Nanobody mutations against prostate and testis expressed protein 1

The target was prostate and testis expressed protein 1 from the pangolin genus Manis, and the sequence used may be just one domain of it. The modelled binding site lay mostly on its beta strands, with some loop residues alongside. The binder was a 112-residue nanobody (VHH).

Target sequence: MTEIVQCRMCHLQFPGEECSRGRGICAAAKEEACTTGRIFKNDGTPWLTFMGCLKNCANVNRIKWSAYLVDFRCCRGSDLCNEDL

Starting nanobody: EVQLVESGGGLVQAGGSLRLSCVASGITVEDEFLAWYRQPPGNERDWVATIVLGAAMYADSVKGRFTVSRDNAKNTLYLQMNSLEPEDTATYYCWDVFRDIWGQGTLVTVSS

Structure prediction before any mutation:
């Protein structure tokens, strides 16, 4: 069983575009997972996506963050699994 | 008025450590989407690290050497930089992604 999986890294991605800042790959250690986070405006309009390696990642919906809502999705099943979340 | 002010940069030998500070006013750092970027001489700004709802994410080139954190009581974002390499030489900026506001930057020079 592999303790490390490679994940897509992107600090900021706007809807319908490729990663604008921080594109790369990160190695997720034992307690990390690949994540994709999606930030929505309060009216439900998608705004920003981020991807990376996140410790203690959990699937959650619509967490409030300032005036925005955030979804998190997590995976460890294969390299770059978070690209399609 | 919202302001972000970086400090803590300077000249350091390779293998050394520095801690950068980004003091915010006009916002509460706990509520914001804050990040550290750096601009090496003659190059574009590169992402370094960010905090997302209390969790840290890092560019691969700094993971394991740098630690981003915040002190909500001091309204300050920190970047602890260890095991510095000459390639880390850059002006370091903090950025509030939600508000699209940058600080003025603090220069870090790592000599061999």

Residues are numbered sequentially along each chain, without an antibody numbering scheme. Every structure and binding effect here was computed, and none was measured.

In the starting model, the nanobody's CDR2 lay against a hydrophobic stretch of the target that included Phe50, Leu54, Ile63, Trp65, Val70 and Phe72. CDR1 and CDR3 shared target Trp65 and also reached Leu12, while framework residues met target Met9, His11, Arg21 and Glu32. Each design was built on, and compared with, the best one so far, called the reference. Mutations always refer to the nanobody.

1. Leu53Ile left predicted affinity about the same. This CDR2 leucine had packed against target Ile63, Trp65, Val70 and Phe72, and isoleucine kept all of these except Ile63. The two side chains are equally large and similarly hydrophobic, differing in where they branch, so either could plausibly fill this greasy patch. The starting nanobody remained the reference.

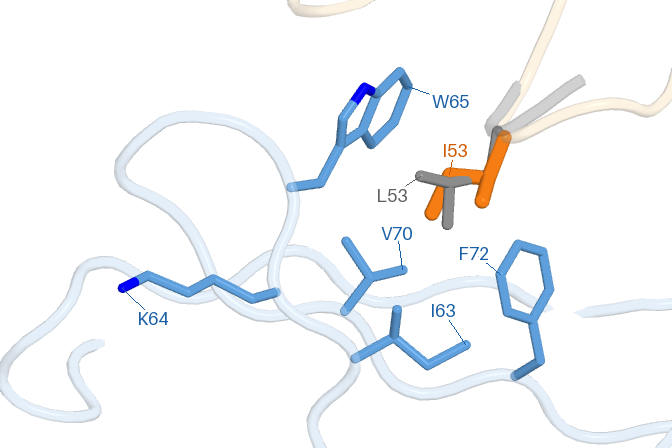
Leu53Ile beside target Ile63, Trp65, Val70 and Phe72, with the old side chain in gray, the new one in orange and target residues in blue. In every panel, a dashed line is a polar contact in that particular model; a bond that most other predictions lack is treated as absent in the text.

2. Ala59Ile raised predicted affinity. The alanine, at the end of CDR2, had made no consistent contact with the target, whereas the larger isoleucine reached target Met9. Methionine's flexible, nonpolar side chain is a good partner for an aliphatic group, so the mutation probably covered surface that had been left unused. Farther away, the backbone of nanobody Glu30 gained a hydrogen bond to target Trp65. This design became the reference.

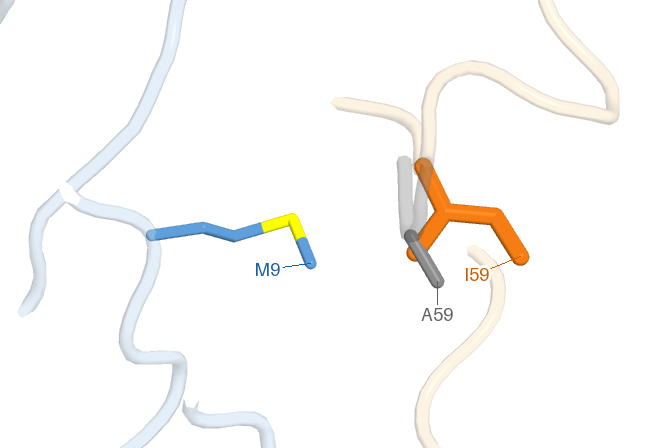
Ala59Ile next to target Met9.

3. With Leu53Tyr, the modelled interaction got weaker. In the current reference, Leu53 touched target Ile63, Trp65 and Val70; tyrosine kept the first two but traded Val70 for Phe72. Nanobody Val52 lost its own contact with target Phe72, although Ala55 gained one with target Leu54. A long, flat ring with a polar tip may have fitted this patch less well than a compact aliphatic group, disturbing its neighbour. Leucine was kept.

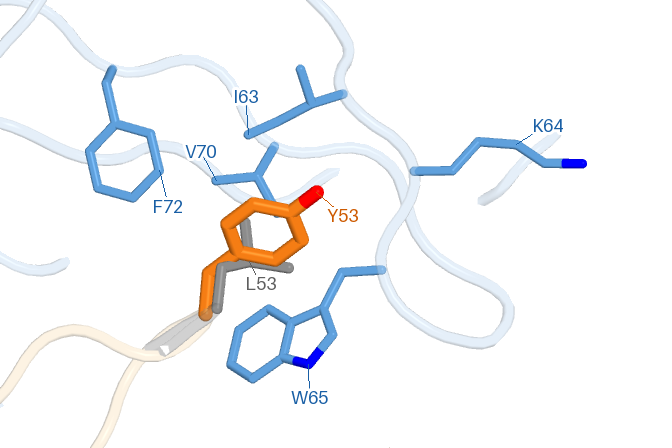
Leu53Tyr with target Ile63, Trp65, Val70 and Phe72.

4. Trp95Arg+Val97Leu caused a large fall in predicted affinity. In CDR3, Trp95 had rested against target His11, Leu12 and Arg21, and Val97 against Leu12. The mutant could not be placed on the target with confidence, so there were no new contacts to interpret. Replacing a broad aromatic ring with a positive charge beside target Arg21 was a plausible cause, but the longer leucine could also have contributed. Neither mutation was carried forward.

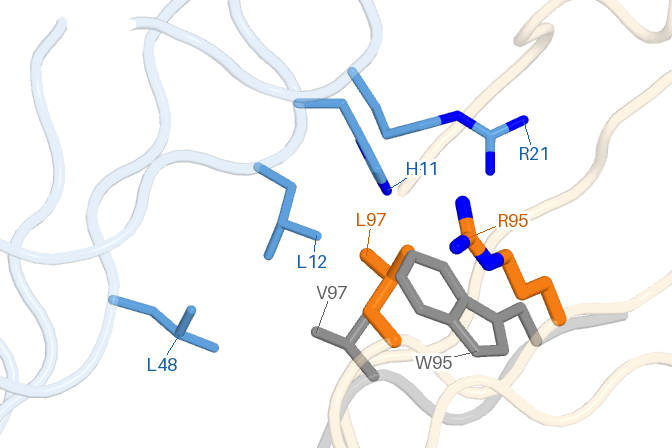
Trp95Arg+Val97Leu with target His11, Leu12, Arg21 and Leu48.

5. Leu53Ile, now made alongside Ile59, was predicted to be helpful. Isoleucine contacted the same target residues as the leucine it replaced: Ile63, Trp65 and Val70. The visible difference was at nanobody Ala55, which now packed against target Leu54 and Phe72, suggesting that the changed branching let the CDR2 turn settle a little differently. The same mutation had been neutral in design 1, so its value appeared to depend on the background. The new reference carried Ile53 and Ile59.

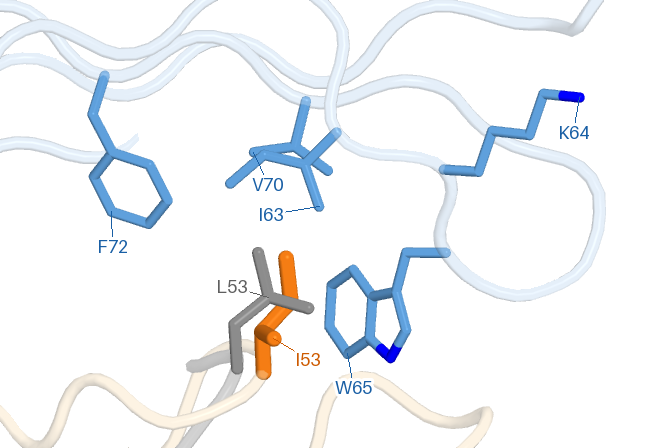
Leu53Ile in the Ile59 background, with target Ile63, Trp65, Val70 and Phe72.

6. Predicted affinity decreased sharply with Tyr58Asp. This CDR2 tyrosine had only grazed target Met9, and aspartate made no lasting contact, so the direct interactions explained little. The losses were elsewhere: nanobody Thr50 gave up its hydrogen bond to target His11, Asp31 left target Ser66, and Phe33 left target Leu48. The ring may have supported the nanobody's binding face in a way that a small, charged side chain could not. The reference was unchanged.

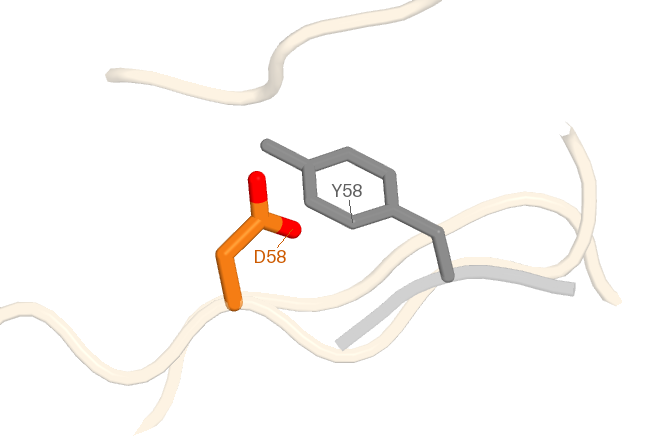
Tyr58Asp, with the old binder laid onto the new pose and no target residue near enough to be drawn.

7. Phe33Ile was predicted to be very harmful. The CDR1 phenylalanine had spanned target His11, Ile39, Leu48, Phe50 and Trp65, while isoleucine reached only Ile39 and Trp65. Nanobody Tyr37, Trp47 and Thr50 also lost packing against target Arg21, Gly22 and His11, respectively. A new salt bridge from nanobody Asp100 to target Arg21 did not make up for this. Hydrophobicity alone was apparently insufficient where the width of a ring had linked several target residues. Phe33 stayed.

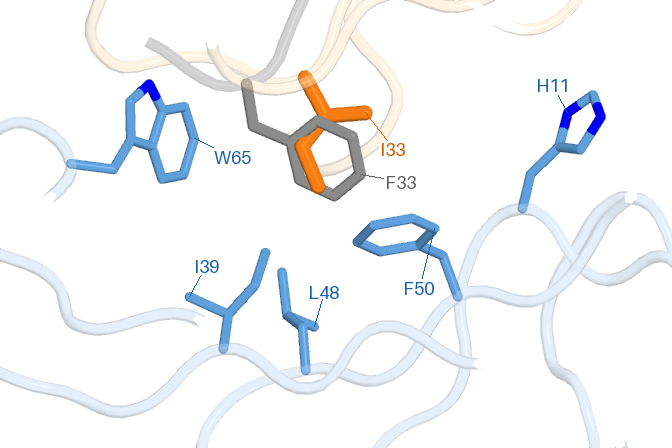
Phe33Ile among target His11, Ile39, Leu48, Phe50 and Trp65.

8. Glu30Met was predicted to be harmless, with no clear gain. This CDR1 position hydrogen-bonded to target Trp65 through its backbone, and methionine preserved that bond. Since the side chain was not making the contact, its negative charge seemed dispensable. The reference kept Glu30.

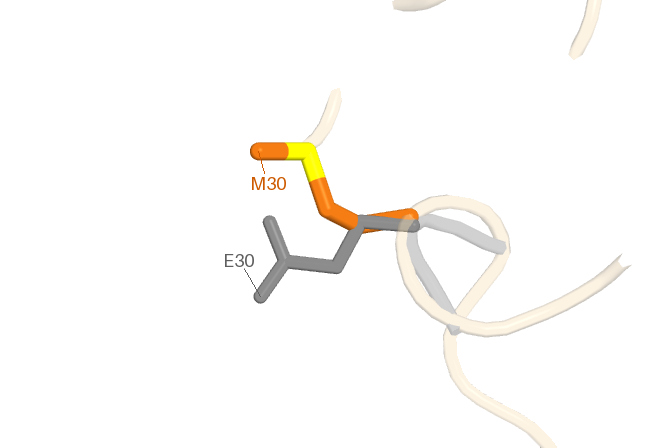
Glu30Met, with no target residue close enough to be drawn.

9. Thr50Asp lowered predicted affinity. Like the CDR2 threonine before it, aspartate hydrogen-bonded to target His11 and packed against it, so the local contacts did not account for the result. Elsewhere, nanobody Phe33 lost target Leu48, and nanobody Trp47 lost target Gly22. One possibility was that a carboxylate cost more to strip of water than a neutral group, without earning any additional interaction. The mutation was dropped.

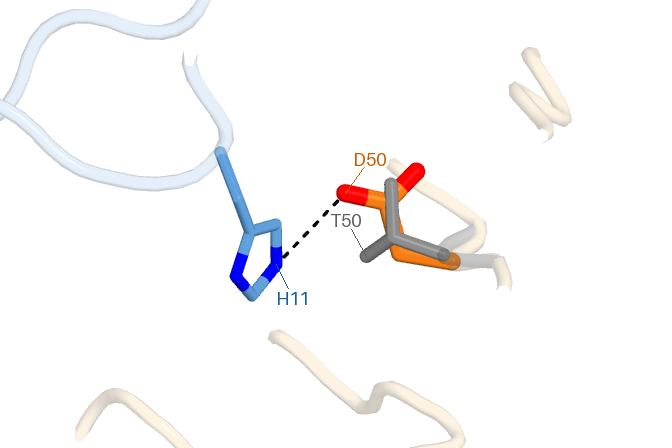
Thr50Asp next to target His11.

10. Glu30Val weakened the modelled interaction. The backbone hydrogen bond to target Trp65 disappeared, leaving valine only brushing that residue. Nanobody Asp31 lost target Ser66, Phe33 lost target Leu48, and the contact with target Phe72 passed from Ala55 to Ile53. Methionine had been tolerated here, so loss of charge was an unlikely explanation. Valine branches right next to the backbone and may have disfavored the loop shape that allowed the bond. Glu30 was retained.

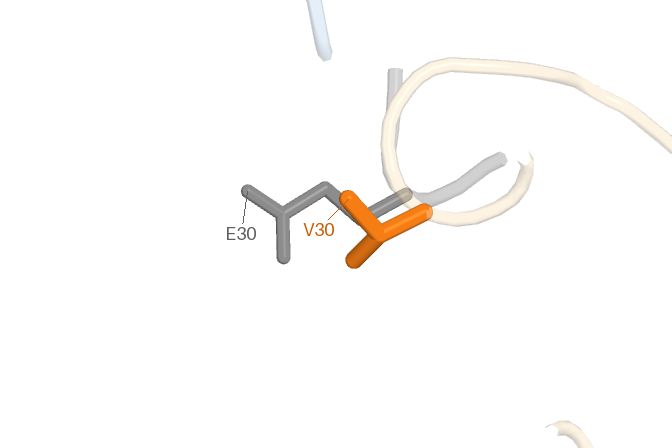
Glu30Val, with no target residue within drawing range.

11. For Trp95Thr+Phe98Leu, predicted affinity fell steeply. Threonine kept none of the tryptophan's steady contacts with target His11, Leu12 and Arg21. Leucine, also in CDR3, still touched the same target residues as Phe98: Ile39, Trp47, Leu48, Trp65 and Tyr68. Nanobody Val97 gained target His11 and Asp100 formed a salt bridge with target Arg21, but Phe33, Tyr37 and the nanobody's own Trp47 lost packing. The contacts pointed toward the missing tryptophan, as suspected in design 4, though neither design changed it alone. Both mutations were discarded.

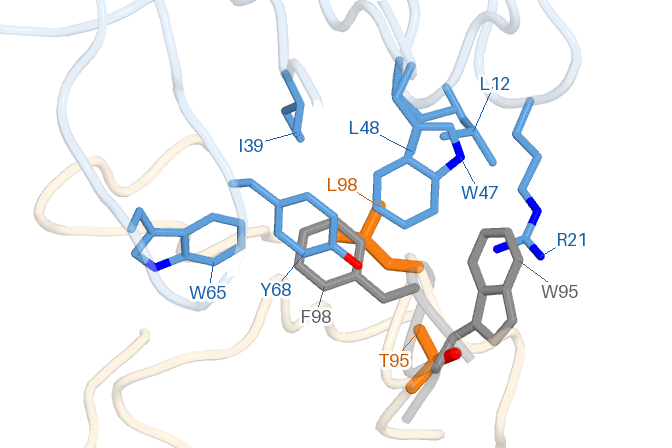
Trp95Thr+Phe98Leu with target Leu12, Arg21, Ile39, Trp47, Leu48, Trp65 and Tyr68.

12. Asp31Glu+Val97Ile was predicted to be harmful. In CDR1, Asp31 had packed against target Ser66, whereas the longer glutamate only skimmed Ser66 and Trp65. At position 97, isoleucine touched target Leu12 just as valine had. Nanobody Phe33 gained target Leu12 but lost His11, among other small rearrangements. Each mutation added a single carbon, which may have nudged the loops out of place, but their effects could not be separated. The reference stood.

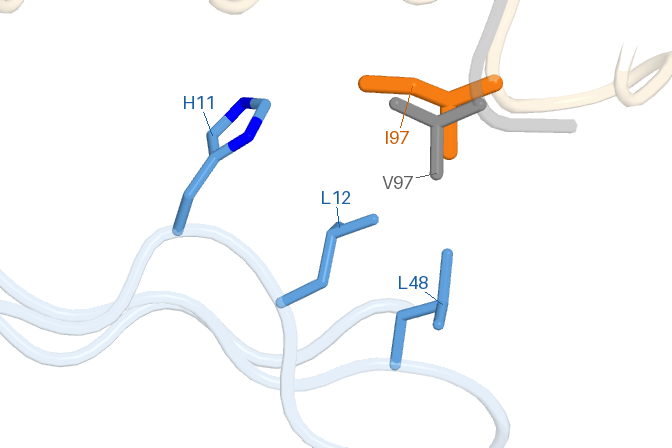
Val97Ile with target His11, Leu12 and Leu48.

13. The modelled interaction got much weaker with Val52Thr. This CDR2 valine had nestled among target Phe50, Trp65 and Phe72, and threonine held on to Phe50 alone. In CDR1, Glu30 lost its backbone bond to target Trp65, Asp31 lost target Ser66, and Phe33 lost target His11, although Phe98 in CDR3 picked up Ser66. Threonine has nearly the shape of valine, with a hydroxyl replacing a methyl, so the likely problem was polarity in a cluster of aromatic rings. Val52 was kept.

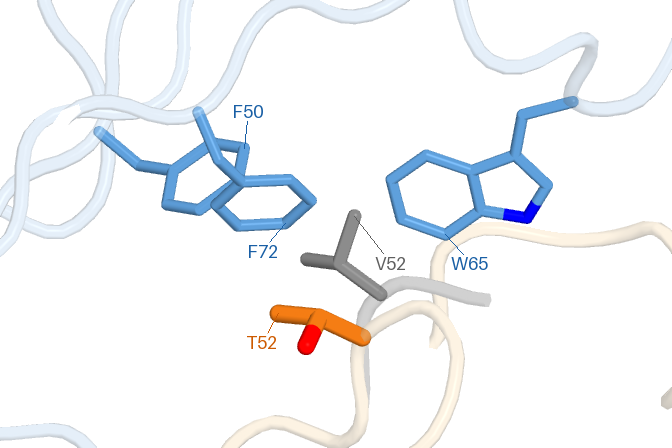
Val52Thr among target Phe50, Trp65 and Phe72.

14. Met57His produced a large decrease in predicted affinity. The CDR2 methionine had lain across target Thr35, Phe50 and Gly52, where the absence of a glycine side chain lets a partner approach the strand closely. With histidine, no reliable bound arrangement emerged. Its polar ring may have been a poor cover for this largely nonpolar surface, though there were no new contacts to confirm that. The mutation was not adopted.

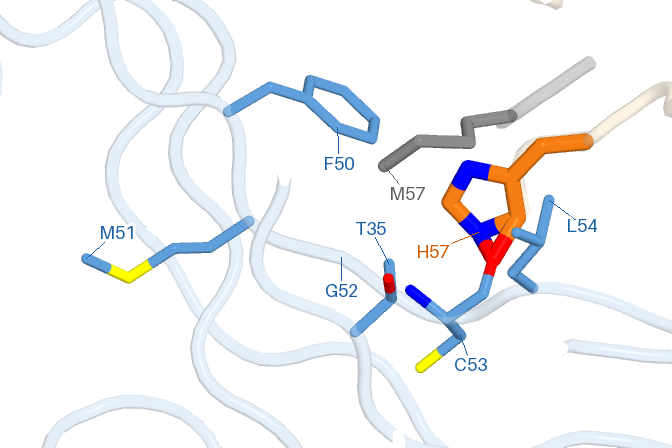
Met57His over target Thr35, Phe50, Gly52 and Leu54.

15. Asp31Met sharply reduced predicted affinity. Methionine gave up the aspartate's contact with target Ser66, instead packing on target Trp65 and hydrogen-bonding to it through the backbone. Meanwhile, nanobody Glu30 lost its bond to that tryptophan, Phe33 lost target His11, and Ile53 lost target Ile63. The new contacts seemed to come at the expense of existing ones. Together with design 12, this suggested that a short side chain helped CDR1 sit in place. Asp31 remained.

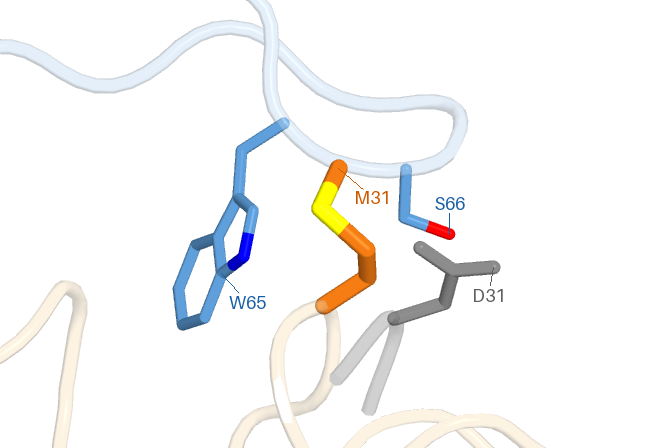
Asp31Met beside target Trp65 and Ser66.

16. With Thr50His+Met57Phe, predicted affinity increased. His50 kept the threonine's hydrogen bond and packing with target His11 and also reached target Phe50. Phe57 retained target Thr35, Phe50 and Gly52 and extended to Cys53, Leu54 and Phe72. Nanobody Tyr37 swapped packing on target Arg21 for a hydrogen bond, nanobody Trp47 gained a hydrogen bond to target His11 while leaving Gly22, and Phe33 gained target Leu12. Nanobody Trp95 lost target His11. The wider coverage suggested that position 57 could accept a ring if it was nonpolar, unlike the histidine in design 14. Neither mutation could be credited alone, and both entered the reference.

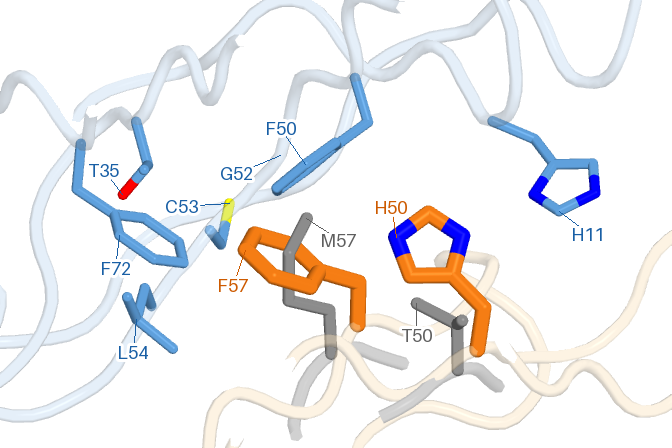
Thr50His+Met57Phe with target His11, Thr35, Phe50, Gly52, Leu54 and Phe72.

17. Ala56Thr made no appreciable difference to predicted affinity. Both side chains at this CDR2 position made only glancing contact with target Cys53 and Leu54, and neighbouring Phe57 lost its contact with Cys53. The position seemed peripheral enough to accept a hydroxyl without benefiting from it. Ala56 stayed in the reference.

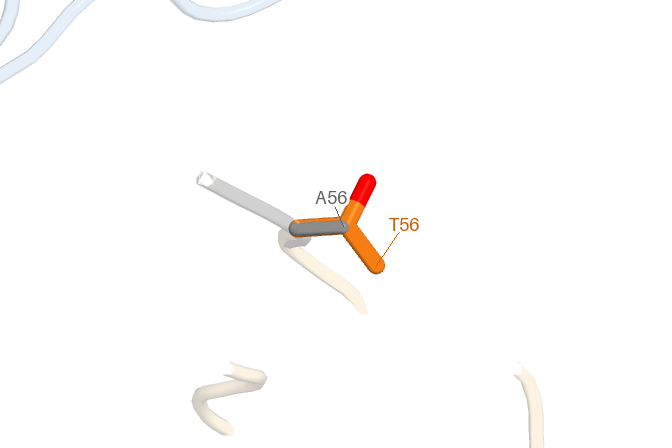
Ala56Thr, with no target residue near enough to appear.

The best nanobody overall was design 16, which carried Thr50His+Leu53Ile+Met57Phe+Ala59Ile, all in CDR2. Its predicted affinity was far higher than that of the starting nanobody, and its interface was modelled with confidence.

Final nanobody: EVQLVESGGGLVQAGGSLRLSCVASGITVEDEFLAWYRQPPGNERDWVAHIVIGAAFYIDSVKGRFTVSRDNAKNTLYLQMNSLEPEDTATYYCWDVFRDIWGQGTLVTVSS

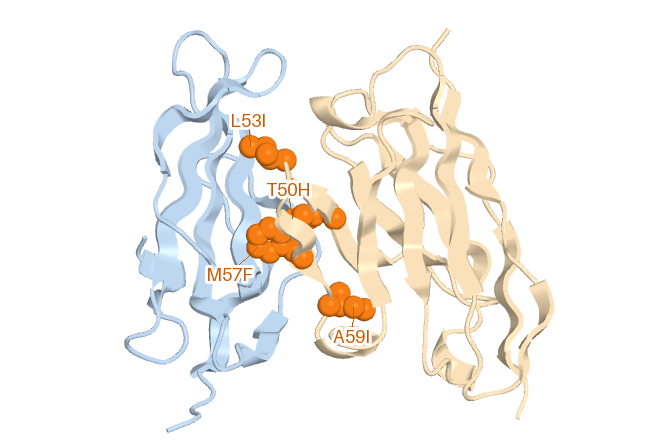
The whole final complex, with the target in pale blue, the nanobody in pale orange and side chains that differ from the start as orange spheres.

Against this target, the predictions favored close, nonpolar coverage of the strands by CDR2: valine at 52 against target Phe50 and Trp65, isoleucine at 53 against Ile63, Trp65 and Val70, and isoleucine at 59 against Met9. Phenylalanine at 57, spread from target Thr35 to Phe72, was favored in combination with histidine at 50. Target His11 drew hydrogen bonds from nanobody Tyr37, Trp47 and His50, while framework Asp60 and Lys63 bonded to the backbone of target Ala27, and Lys63 paired with target Glu32. These framework residues were never varied.

The predictions also favored keeping the rings of nanobody Phe33 and Tyr58, and probably Trp95 beside target Leu12 and Arg21. Phe98 covered target Ile39, Trp47, Trp65 and Tyr68, but its need for a ring remained unsettled. CDR1 did best with short Asp31 and an unbranched residue at 30, presenting its backbone to target Trp65 and Ser66. The changes to avoid, as modelled, were polar side chains at 52 or 57, aspartate at 50 or 58, tyrosine at 53, valine at 30, a longer residue at 31, and a smaller aliphatic one in place of Phe33.